The target is a HicB-like antitoxin domain-containing protein from a toxin-antitoxin system, and the sequence used here may cover just one domain of it.

Target sequence: MEYTVLVYKAEEGGYWAEVPALPGCYSQGETVEETIKNVKEAIEAHILALKEEEKVPVEEDFIIARVNVAESAAV

Its site combines a helix, running through His46, Ala49 and Glu53, with strands that carry the aromatic side chains of Trp16 and Tyr26. Neighbouring loops contribute the acidic Glu11 and Glu12, as well as Pro23 and Gly24. The binder is a helical minibinder of 83 residues, and all mutations are made in it.

Starting design: SALEVYERIMYQKFEYLKSLLNDGASRVKIAVNIMSLAYFMSKVLDEEDKEKIESIYSRAESVGRKGKGDVKEIVEEIIELIQ

Computed backbone of the complex, before any changes:
Amino acid sequence: MEYTVLVYKAEEGGYWAEVPALPGCYSQGETVEETIKNVKEAIEAHILALKEEEKVPVEEDFIIARVNVAESAAV
Amino acid sequence: SALEVYERIMYQKFEYLKSLLNDGASRVKIAVNIMSLAYFMSKVLDEEDKEKIESIYSRAESVGRKGKGDVKEIVEEIIELIQ
């Protein structure tokens, strides 16, 4: 089972992550790799804490795509 | 019940938040945990507190992303809502 994780760089240093399919599930770390490791543990704990009363959330299907734009479009 | 589970998680996260403050955790770590706590507060507390909880979340997110804000002020508001 897979969950999408969004990792953000903090301006003060370090990173934090959110899990769109699991509201309230966050993690942080000093590197991207540490943050990903920590969010995996946070996901597991989040699911375990809620499993008594709620179904395990299933992430909706979506596609992440990248598009190039011309530099001349920049302001 | 679902409410009882959410309430238990809310209090556990509140206790953890207090320990982070006591241990001198980074502002980013505190902010991220406030965001998590605010979500569970929104599930447990009354509708009349909704705007205050949303403000708490938004200000914590600003600390986490941009380093802007006063985490102590946010925590004081949380204490007033939970206790």

Every structure and outcome below comes from computation, and none has been measured in the laboratory.

## Round 1

Problem: What does Ile9→Leu/Phe40→Ala/Glu61→Lys, one mutation in each of the first three helices, do to the starting design?

Solution: Predicted binding is greatly reduced, and the complex cannot be modelled reliably. Ile9 originally rests against target Ala49 and Leu50, Phe40 against target His46, and Glu61 against target Trp16. Three contact points change together, so the loss cannot be assigned to one.

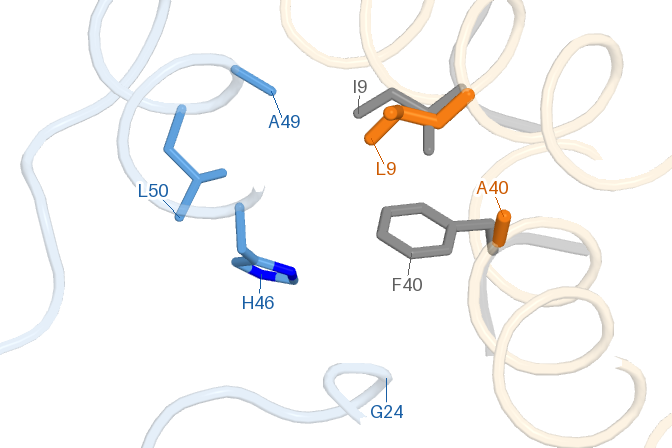
Ile9→Leu and Phe40→Ala near target His46, Ala49 and Leu50, with old side chains in gray, new ones in orange and target residues in blue. The close-ups each come from a single predicted structure, whose polar contacts are dashed; some don't hold up in repeat predictions, and the text doesn't count them.

## Round 2

Problem: How does the starting design respond to Lys50→Leu/Tyr57→Asp, both in helix 3?

Solution: Predicted binding is greatly improved. Binder position 50 has no lasting target contact before or after, and Asp57 gives up the tyrosine's hydrogen bond to target Tyr26. In helix 2, Val28 gains target Trp16, while Val32 trades target Tyr26 and Ser27 for Gln28. The binder may sit differently, but the contacts do not explain the gain. Both mutations are carried forward.

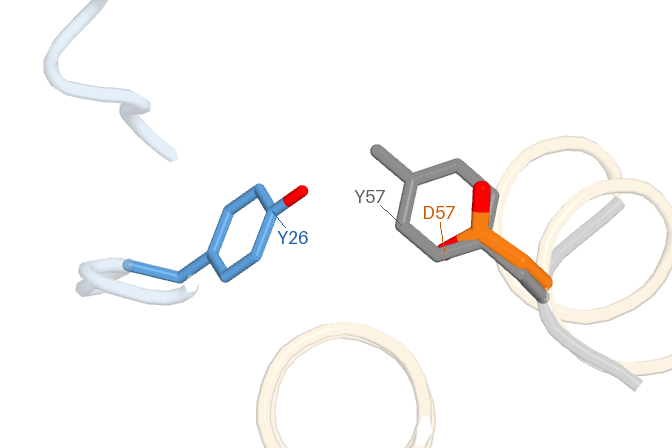
Tyr57→Asp beside target Tyr26.

## Round 3

Problem: What follows from Ala2→Val/Tyr39→Arg/Phe40→Leu in the best design so far?

Solution: Predicted binding is sharply reduced, with no trustworthy placement of the binder. Before the change, Ala2 makes a backbone hydrogen bond to target Glu53, Tyr39 covers target Pro23 and Gly24, and Phe40 grazes target Gly24 and His46. Losing two adjacent aromatic rings may deprive this patch of nonpolar cover.

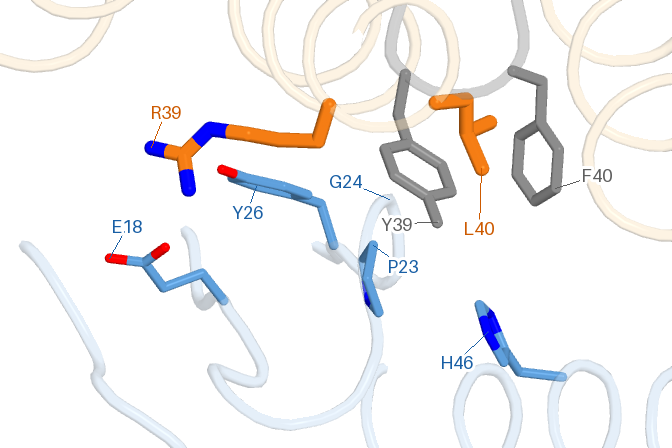
Tyr39→Arg and Phe40→Leu near target Pro23, Gly24 and His46.

## Round 4

Problem: What happens when Ser1→Asn/Ala2→Pro/Arg27→Leu alters the N-terminus and helix 2?

Solution: The result is a large reduction in predicted binding. The backbone hydrogen bond to target Glu53 passes from position 2 to Asn1, consistent with proline having no amide hydrogen to donate. Leu27 loses both the packing and the salt bridge that arginine made with target Glu12. Binder Lys66 and Lys68 now reach Glu12, but Val28 leaves target Ala10, and Arg65 leaves target Tyr8 and Trp16.

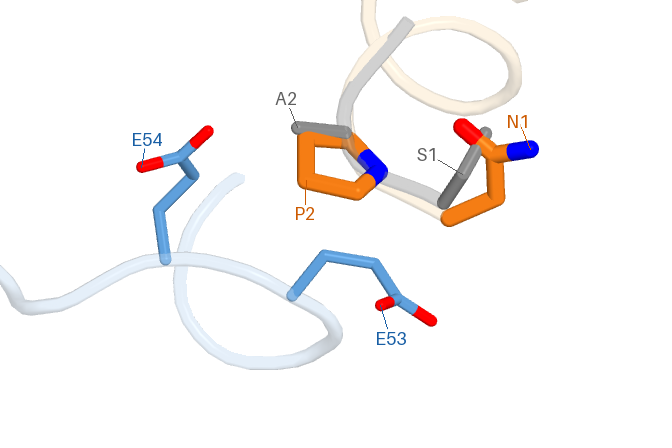
Ser1→Asn and Ala2→Pro beside target Glu53 and Glu54.

## Round 5

Problem: How does the design fare with Tyr6→Phe/Arg8→Gln/Arg27→Glu?

Solution: Predicted binding is strongly reduced, and no dependable complex emerges. Tyr6 had leaned on target Leu50 and Glu54, hydrogen-bonding to the latter, and phenylalanine lacks its hydroxyl. Arg8 had no stable partner. Glu27 would put a negative charge where arginine paired with target Glu12, a plausible source of repulsion.

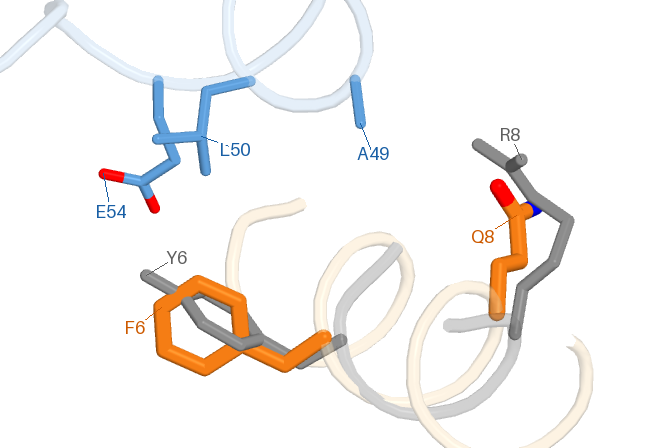
Tyr6→Phe and Arg8→Gln near target Ala49, Leu50 and Glu54.

## Round 6

Problem: Ile9→Ala/Gly64→Leu shrinks a residue in helix 1 and enlarges one in helix 3. What is the net effect?

Solution: Predicted binding is reduced. Leu64 lies against target Trp16 and forms a backbone-to-backbone hydrogen bond with target Glu11, both of which glycine only brushed. However, Ala9 no longer reaches target Ala49 and Leu50, and binder Val28 and Glu61 leave Trp16. The lost nonpolar packing may outweigh the additions, which include a salt bridge from Arg8 to target Glu52.

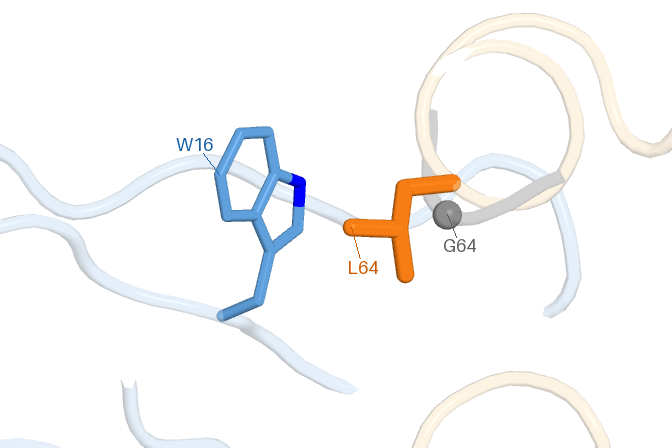
Gly64→Leu beside target Trp16.

## Round 7

Problem: What comes of Glu7→Arg/Ile9→Val/Arg27→Lys?

Solution: These mutations reduce predicted binding. Position 7 makes no sustained target contact in either form. Val9, one carbon smaller than isoleucine, only skims target Ala49 and Leu50. Lys27 keeps the salt bridge to target Glu12 but loses the packing against it. Even conservative replacements can thin an interface, which may be the cost here.

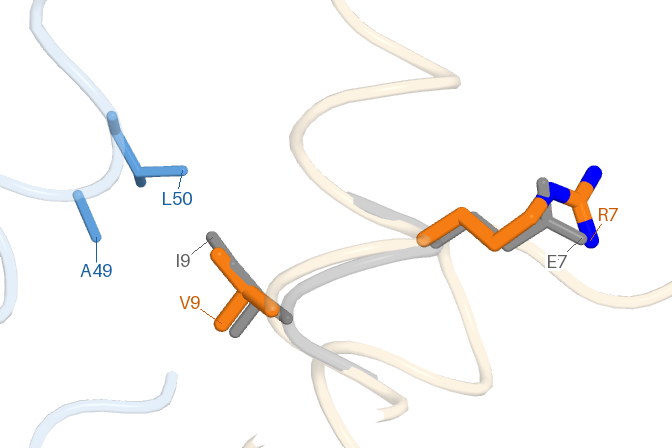
Ile9→Val and Glu7→Arg near target Ala49 and Leu50.

## Round 8

Problem: What is the effect of Ala2→Leu/Ile9→Met/Gly64→Leu?

Solution: Predicted binding is improved. Leu2 lies along target Glu53 and Lys55, while Ser1 takes over the backbone hydrogen bond to Glu53. Flexible Met9 contacts target His46 and Ala49, where isoleucine met Ala49 and Leu50. Leu64 again engages target Trp16 and Glu11. Binder Val5 gains target Ala49 and Arg8 pairs with target Glu52, although Tyr6 loses its contact with target Leu50 and its hydrogen bond to Glu54.

Round 6 also contained Leu64, so the difference between the two lies at positions 2 and 9, probably in their fuller packing on the target helix. All three mutations join the best design so far.

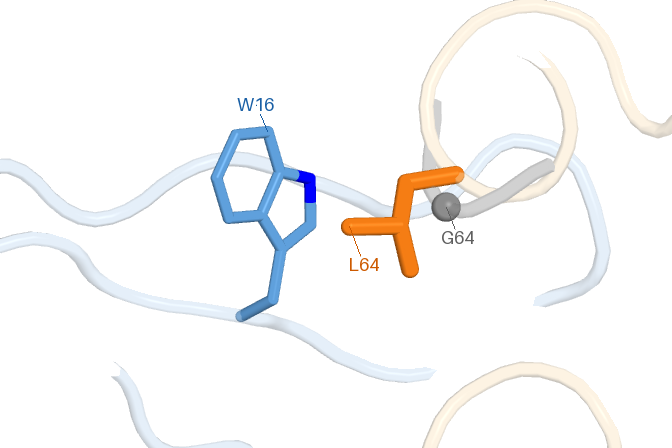
Gly64→Leu next to target Trp16.

## Round 9

Problem: How does Val5→Ile/Leu64→Thr compare with the best design so far?

Solution: Predicted binding is much reduced. Ile5 keeps target Ala49 and adds Glu53, while Leu2 loses Glu53. Thr64 retains the contacts with target Glu11 and Trp16. Such modest changes do not account for so large a drop, although threonine offers less nonpolar surface and suits a helix less well than leucine.

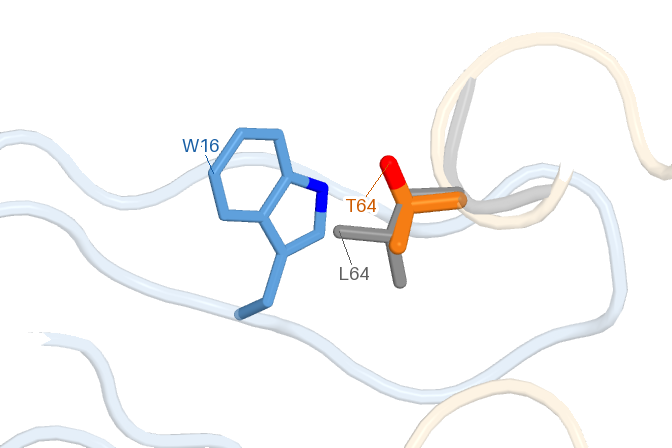
Leu64→Thr beside target Trp16.

## Round 10

Problem: What does Leu2→Asn/Met9→Lys/Tyr39→Val do?

Solution: It greatly reduces predicted binding and leaves the binder's position uncertain. Polar asparagine replaces the leucine on target Glu53 and Lys55, charged lysine replaces the methionine on target His46 and Ala49, and valine replaces the ring over target Pro23 and Gly24. Each could weaken nonpolar packing.

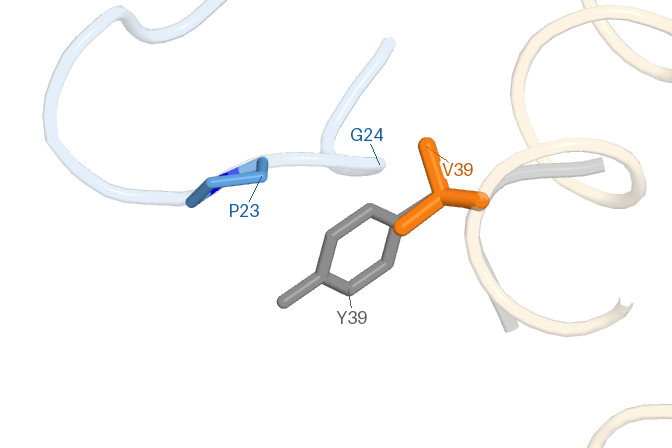
Tyr39→Val near target Pro23 and Gly24.

## Round 11

Problem: Where does Val5→Ser/Arg65→Gln leave the design?

Solution: Predicted binding is reduced. Valine sat against target Ala49, whereas the small, polar Ser5 makes only glancing contact with the target helix, and nearby Met9 loses target His46. Gln65 gives up arginine's contact with target Trp16 and merely brushes Glu11. Looser packing at either end of the site could be responsible.

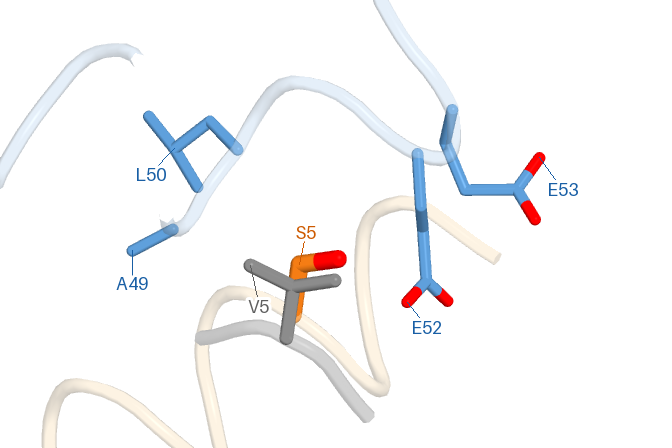
Val5→Ser near target Ala49, Leu50, Glu52 and Glu53.

## Round 12

Problem: What happens with Met35→Trp/Tyr39→Thr, one turn apart in helix 2?

Solution: Predicted binding is heavily reduced, although both positions keep their partners: target Trp16 and Tyr26 for Trp35, and target Pro23 and Gly24 for Thr39. Elsewhere, Arg65 gains a salt bridge to target Glu18, and Leu64 loses its backbone bond to target Glu11. Redistributing bulk along helix 2 may shift the binder's fit.

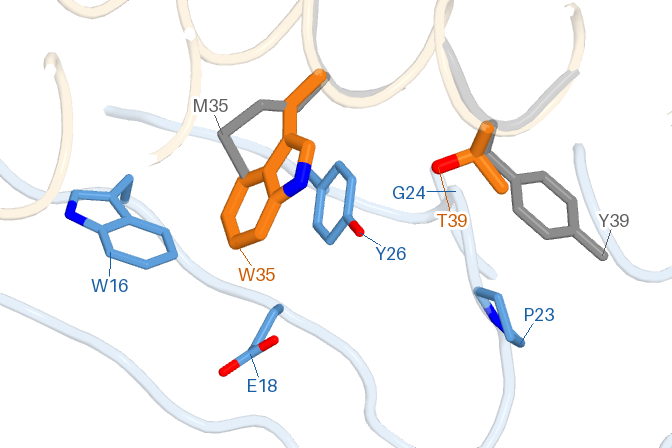
Met35→Trp and Tyr39→Thr with target Trp16, Pro23, Gly24 and Tyr26.

## Round 13

Problem: How does helix 2 respond to Val32→Ile/Tyr39→Val?

Solution: Here predicted binding is reduced. Ile32 still meets target Trp16, Tyr26, Ser27 and Gln28, and Val39 still meets target Pro23 and Gly24. Binder Val5 moves from target Ala49 to Leu50, and Ser36 gains target Tyr26. The contacts offer no clear cause, though valine probably covers the loop less fully than tyrosine.

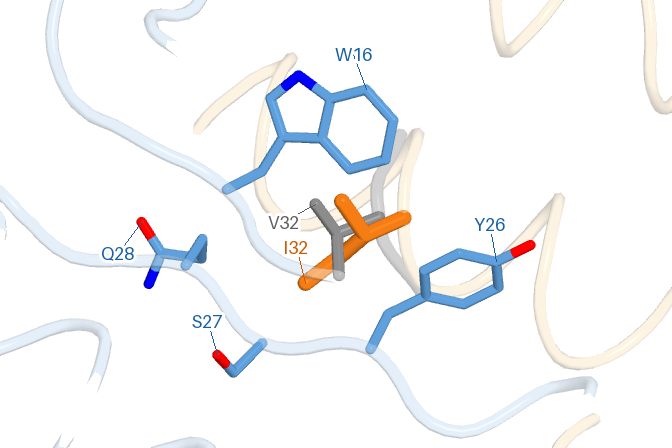
Val32→Ile with target Trp16, Tyr26, Ser27 and Gln28.

## Round 14

Problem: What results from Leu2→Ser/Arg27→Lys/Ser62→Glu?

Solution: The combination reduces predicted binding. Ser2 only grazes target Glu53 and Glu54, losing leucine's hold on Glu53 and Lys55. As in round 7, Lys27 pairs with target Glu12 without packing against it. Position 62 has no regular partner either way, so the two losses of packing are the likelier causes.

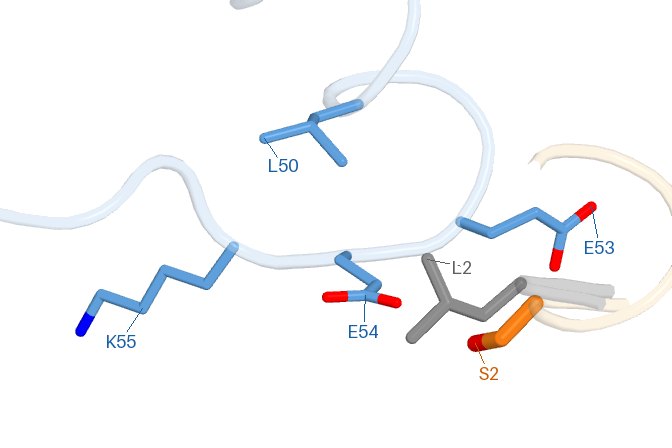
Leu2→Ser near target Glu53, Glu54 and Lys55.

## Round 15

Problem: What is the outcome of Met9→Phe/Lys66→Arg?

Solution: Predicted binding is reduced. Phe9 contacts target His46 and Ala49 as methionine did, and position 66 stays in marginal contact with target Glu11. Binder Leu2 loses target Glu53. The rigid ring may nudge helix 1 out of place, but the evidence is thin.

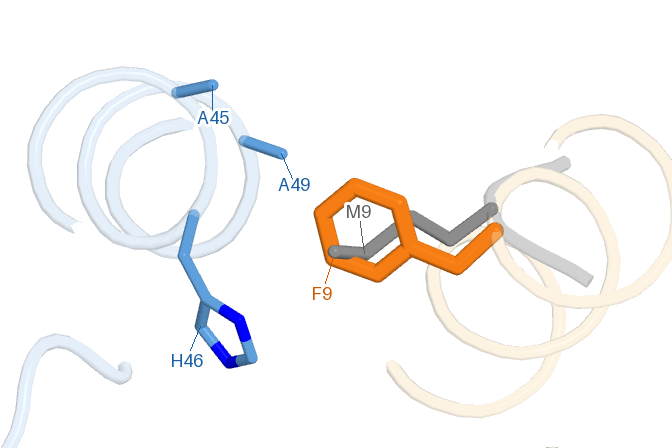
Met9→Phe beside target Ala45, His46 and Ala49.

## Round 16

Problem: How does Met9→Ile/Leu64→Phe/Arg65→Val affect the design?

Solution: Predicted binding is greatly reduced, with no credible model of the complex. Isoleucine was tolerated at position 9 in earlier designs, which directs suspicion to helix 3. There, a bulky ring and a short branched side chain replace two residues that lay against target Trp16.

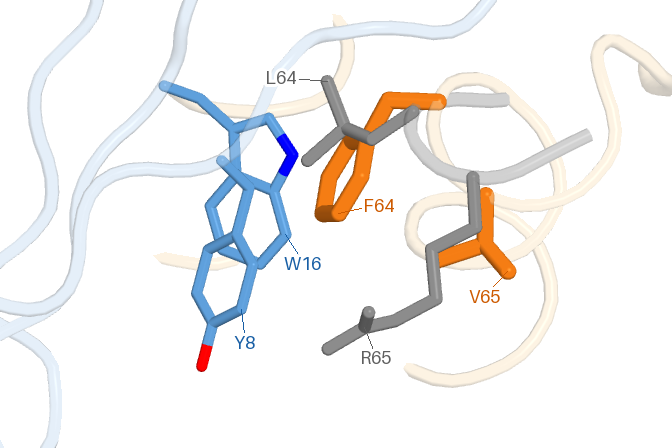
Leu64→Phe and Arg65→Val near target Tyr8 and Trp16.

## Round 17

Problem: What does Tyr39→Arg/Phe40→Tyr/Leu64→Met bring about?

Solution: It brings a large reduction in predicted binding. Arg39 and Met64 keep their predecessors' contacts, and Tyr40 adds hydrogen bonds to target His46 and the backbone of Gly24. Meanwhile, Leu2 leaves target Glu53 and Lys55, and Arg27 stops packing against target Glu12. The new bonds may come at the expense of fit elsewhere.

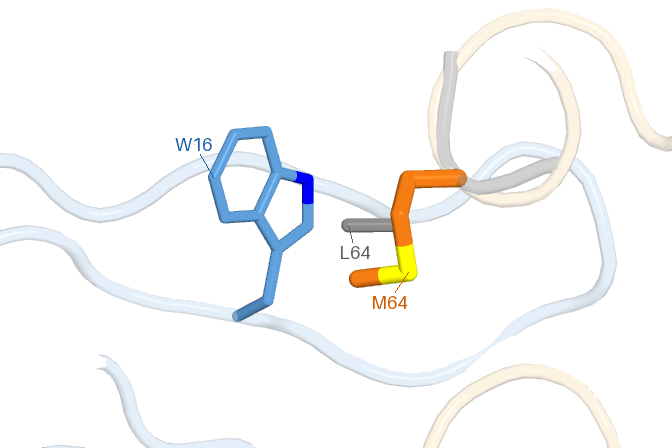
Leu64→Met beside target Trp16.

## Round 18

Problem: What follows when helix 2 receives Val32→Tyr/Ser36→Asn/Tyr39→Ile?

Solution: Predicted binding is severely reduced, and the binder cannot be placed with confidence. Val32 was nestled among target Trp16, Tyr26, Ser27 and Gln28, while Ser36 hydrogen-bonded to the backbone of target Gly24. Larger side chains may not fit there, and Ile39 removes the ring from target Pro23 and Gly24.

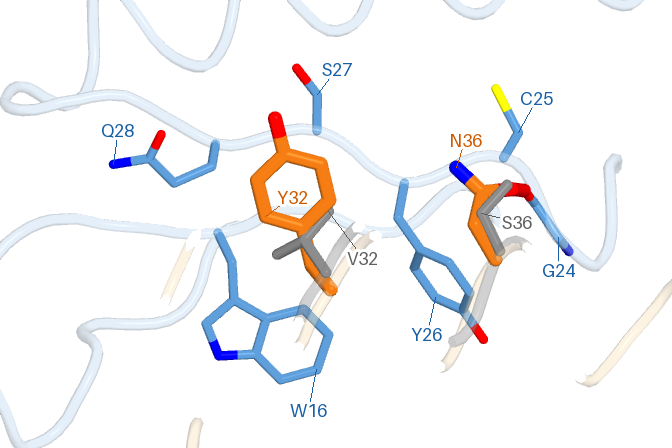
Val32→Tyr and Ser36→Asn near target Trp16, Gly24, Tyr26 and Gln28.

## Round 19

Problem: How does the design fare with Arg27→Gln/Leu64→Gln?

Solution: Predicted binding is strongly reduced, and no reliable arrangement is found. Neutral Gln27 cannot form arginine's salt bridge to target Glu12, and Gln64 puts a polar amide where leucine met target Trp16. Either could contribute.

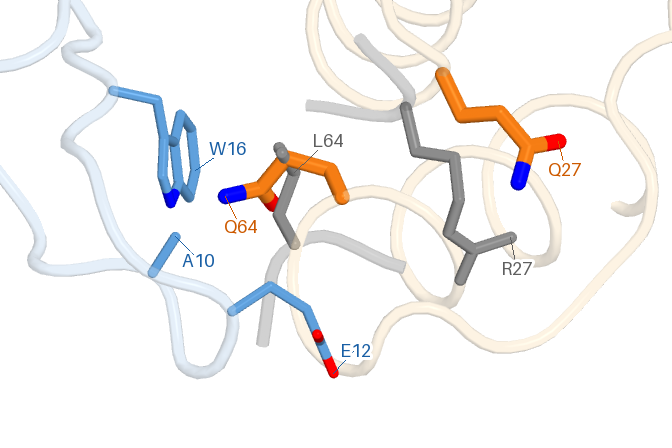
Leu64→Gln and Arg27→Gln near target Ala10, Glu12 and Trp16.

## The final design and what the target wants

The overall best is the design from round 8, carrying Ala2→Leu/Ile9→Met/Lys50→Leu/Tyr57→Asp/Gly64→Leu. Its interface is modelled with confidence, and its predicted binding is greatly improved over the start.

Final design: SLLEVYERMMYQKFEYLKSLLNDGASRVKIAVNIMSLAYFMSKVLDEEDLEKIESIDSRAESVLRKGKGDVKEIVEEIIELIQ

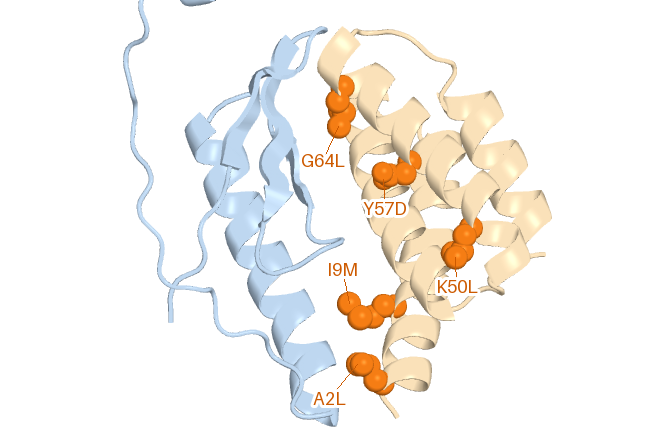
The final complex, with the target in pale blue, the binder in pale orange and the side chains that differ from the start as orange spheres.

Because mutations always came in groups, preferences at single positions are inferences. Along the target helix, the predictions favor nonpolar side chains from binder helix 1: Leu2 on Glu53 and Lys55, Val5 on Ala49, and flexible Met9 on His46 and Ala49. Binder Arg8 adds a salt bridge to target Glu52.

In helix 2, they favor compact Val32 and pliable Met35 over target Trp16 and Tyr26, small Ser36 at the backbone of target Gly24, and the rings of Tyr39 on target Pro23 and Gly24 and Phe40 on target His46. Arg27 offers target Glu12 both charge and packing. In helix 3, they favor Leu64 and Arg65 against target Trp16, along with the Leu50/Asp57 pair, whose benefit remains unexplained.

The predictions argue against small or polar residues at binder positions 2, 5 and 9, extra bulk at 32, 35 and 36, and replacing Arg27, Tyr39 or Leu64. They also discourage adding hydrogen bonds at the cost of close packing across the site.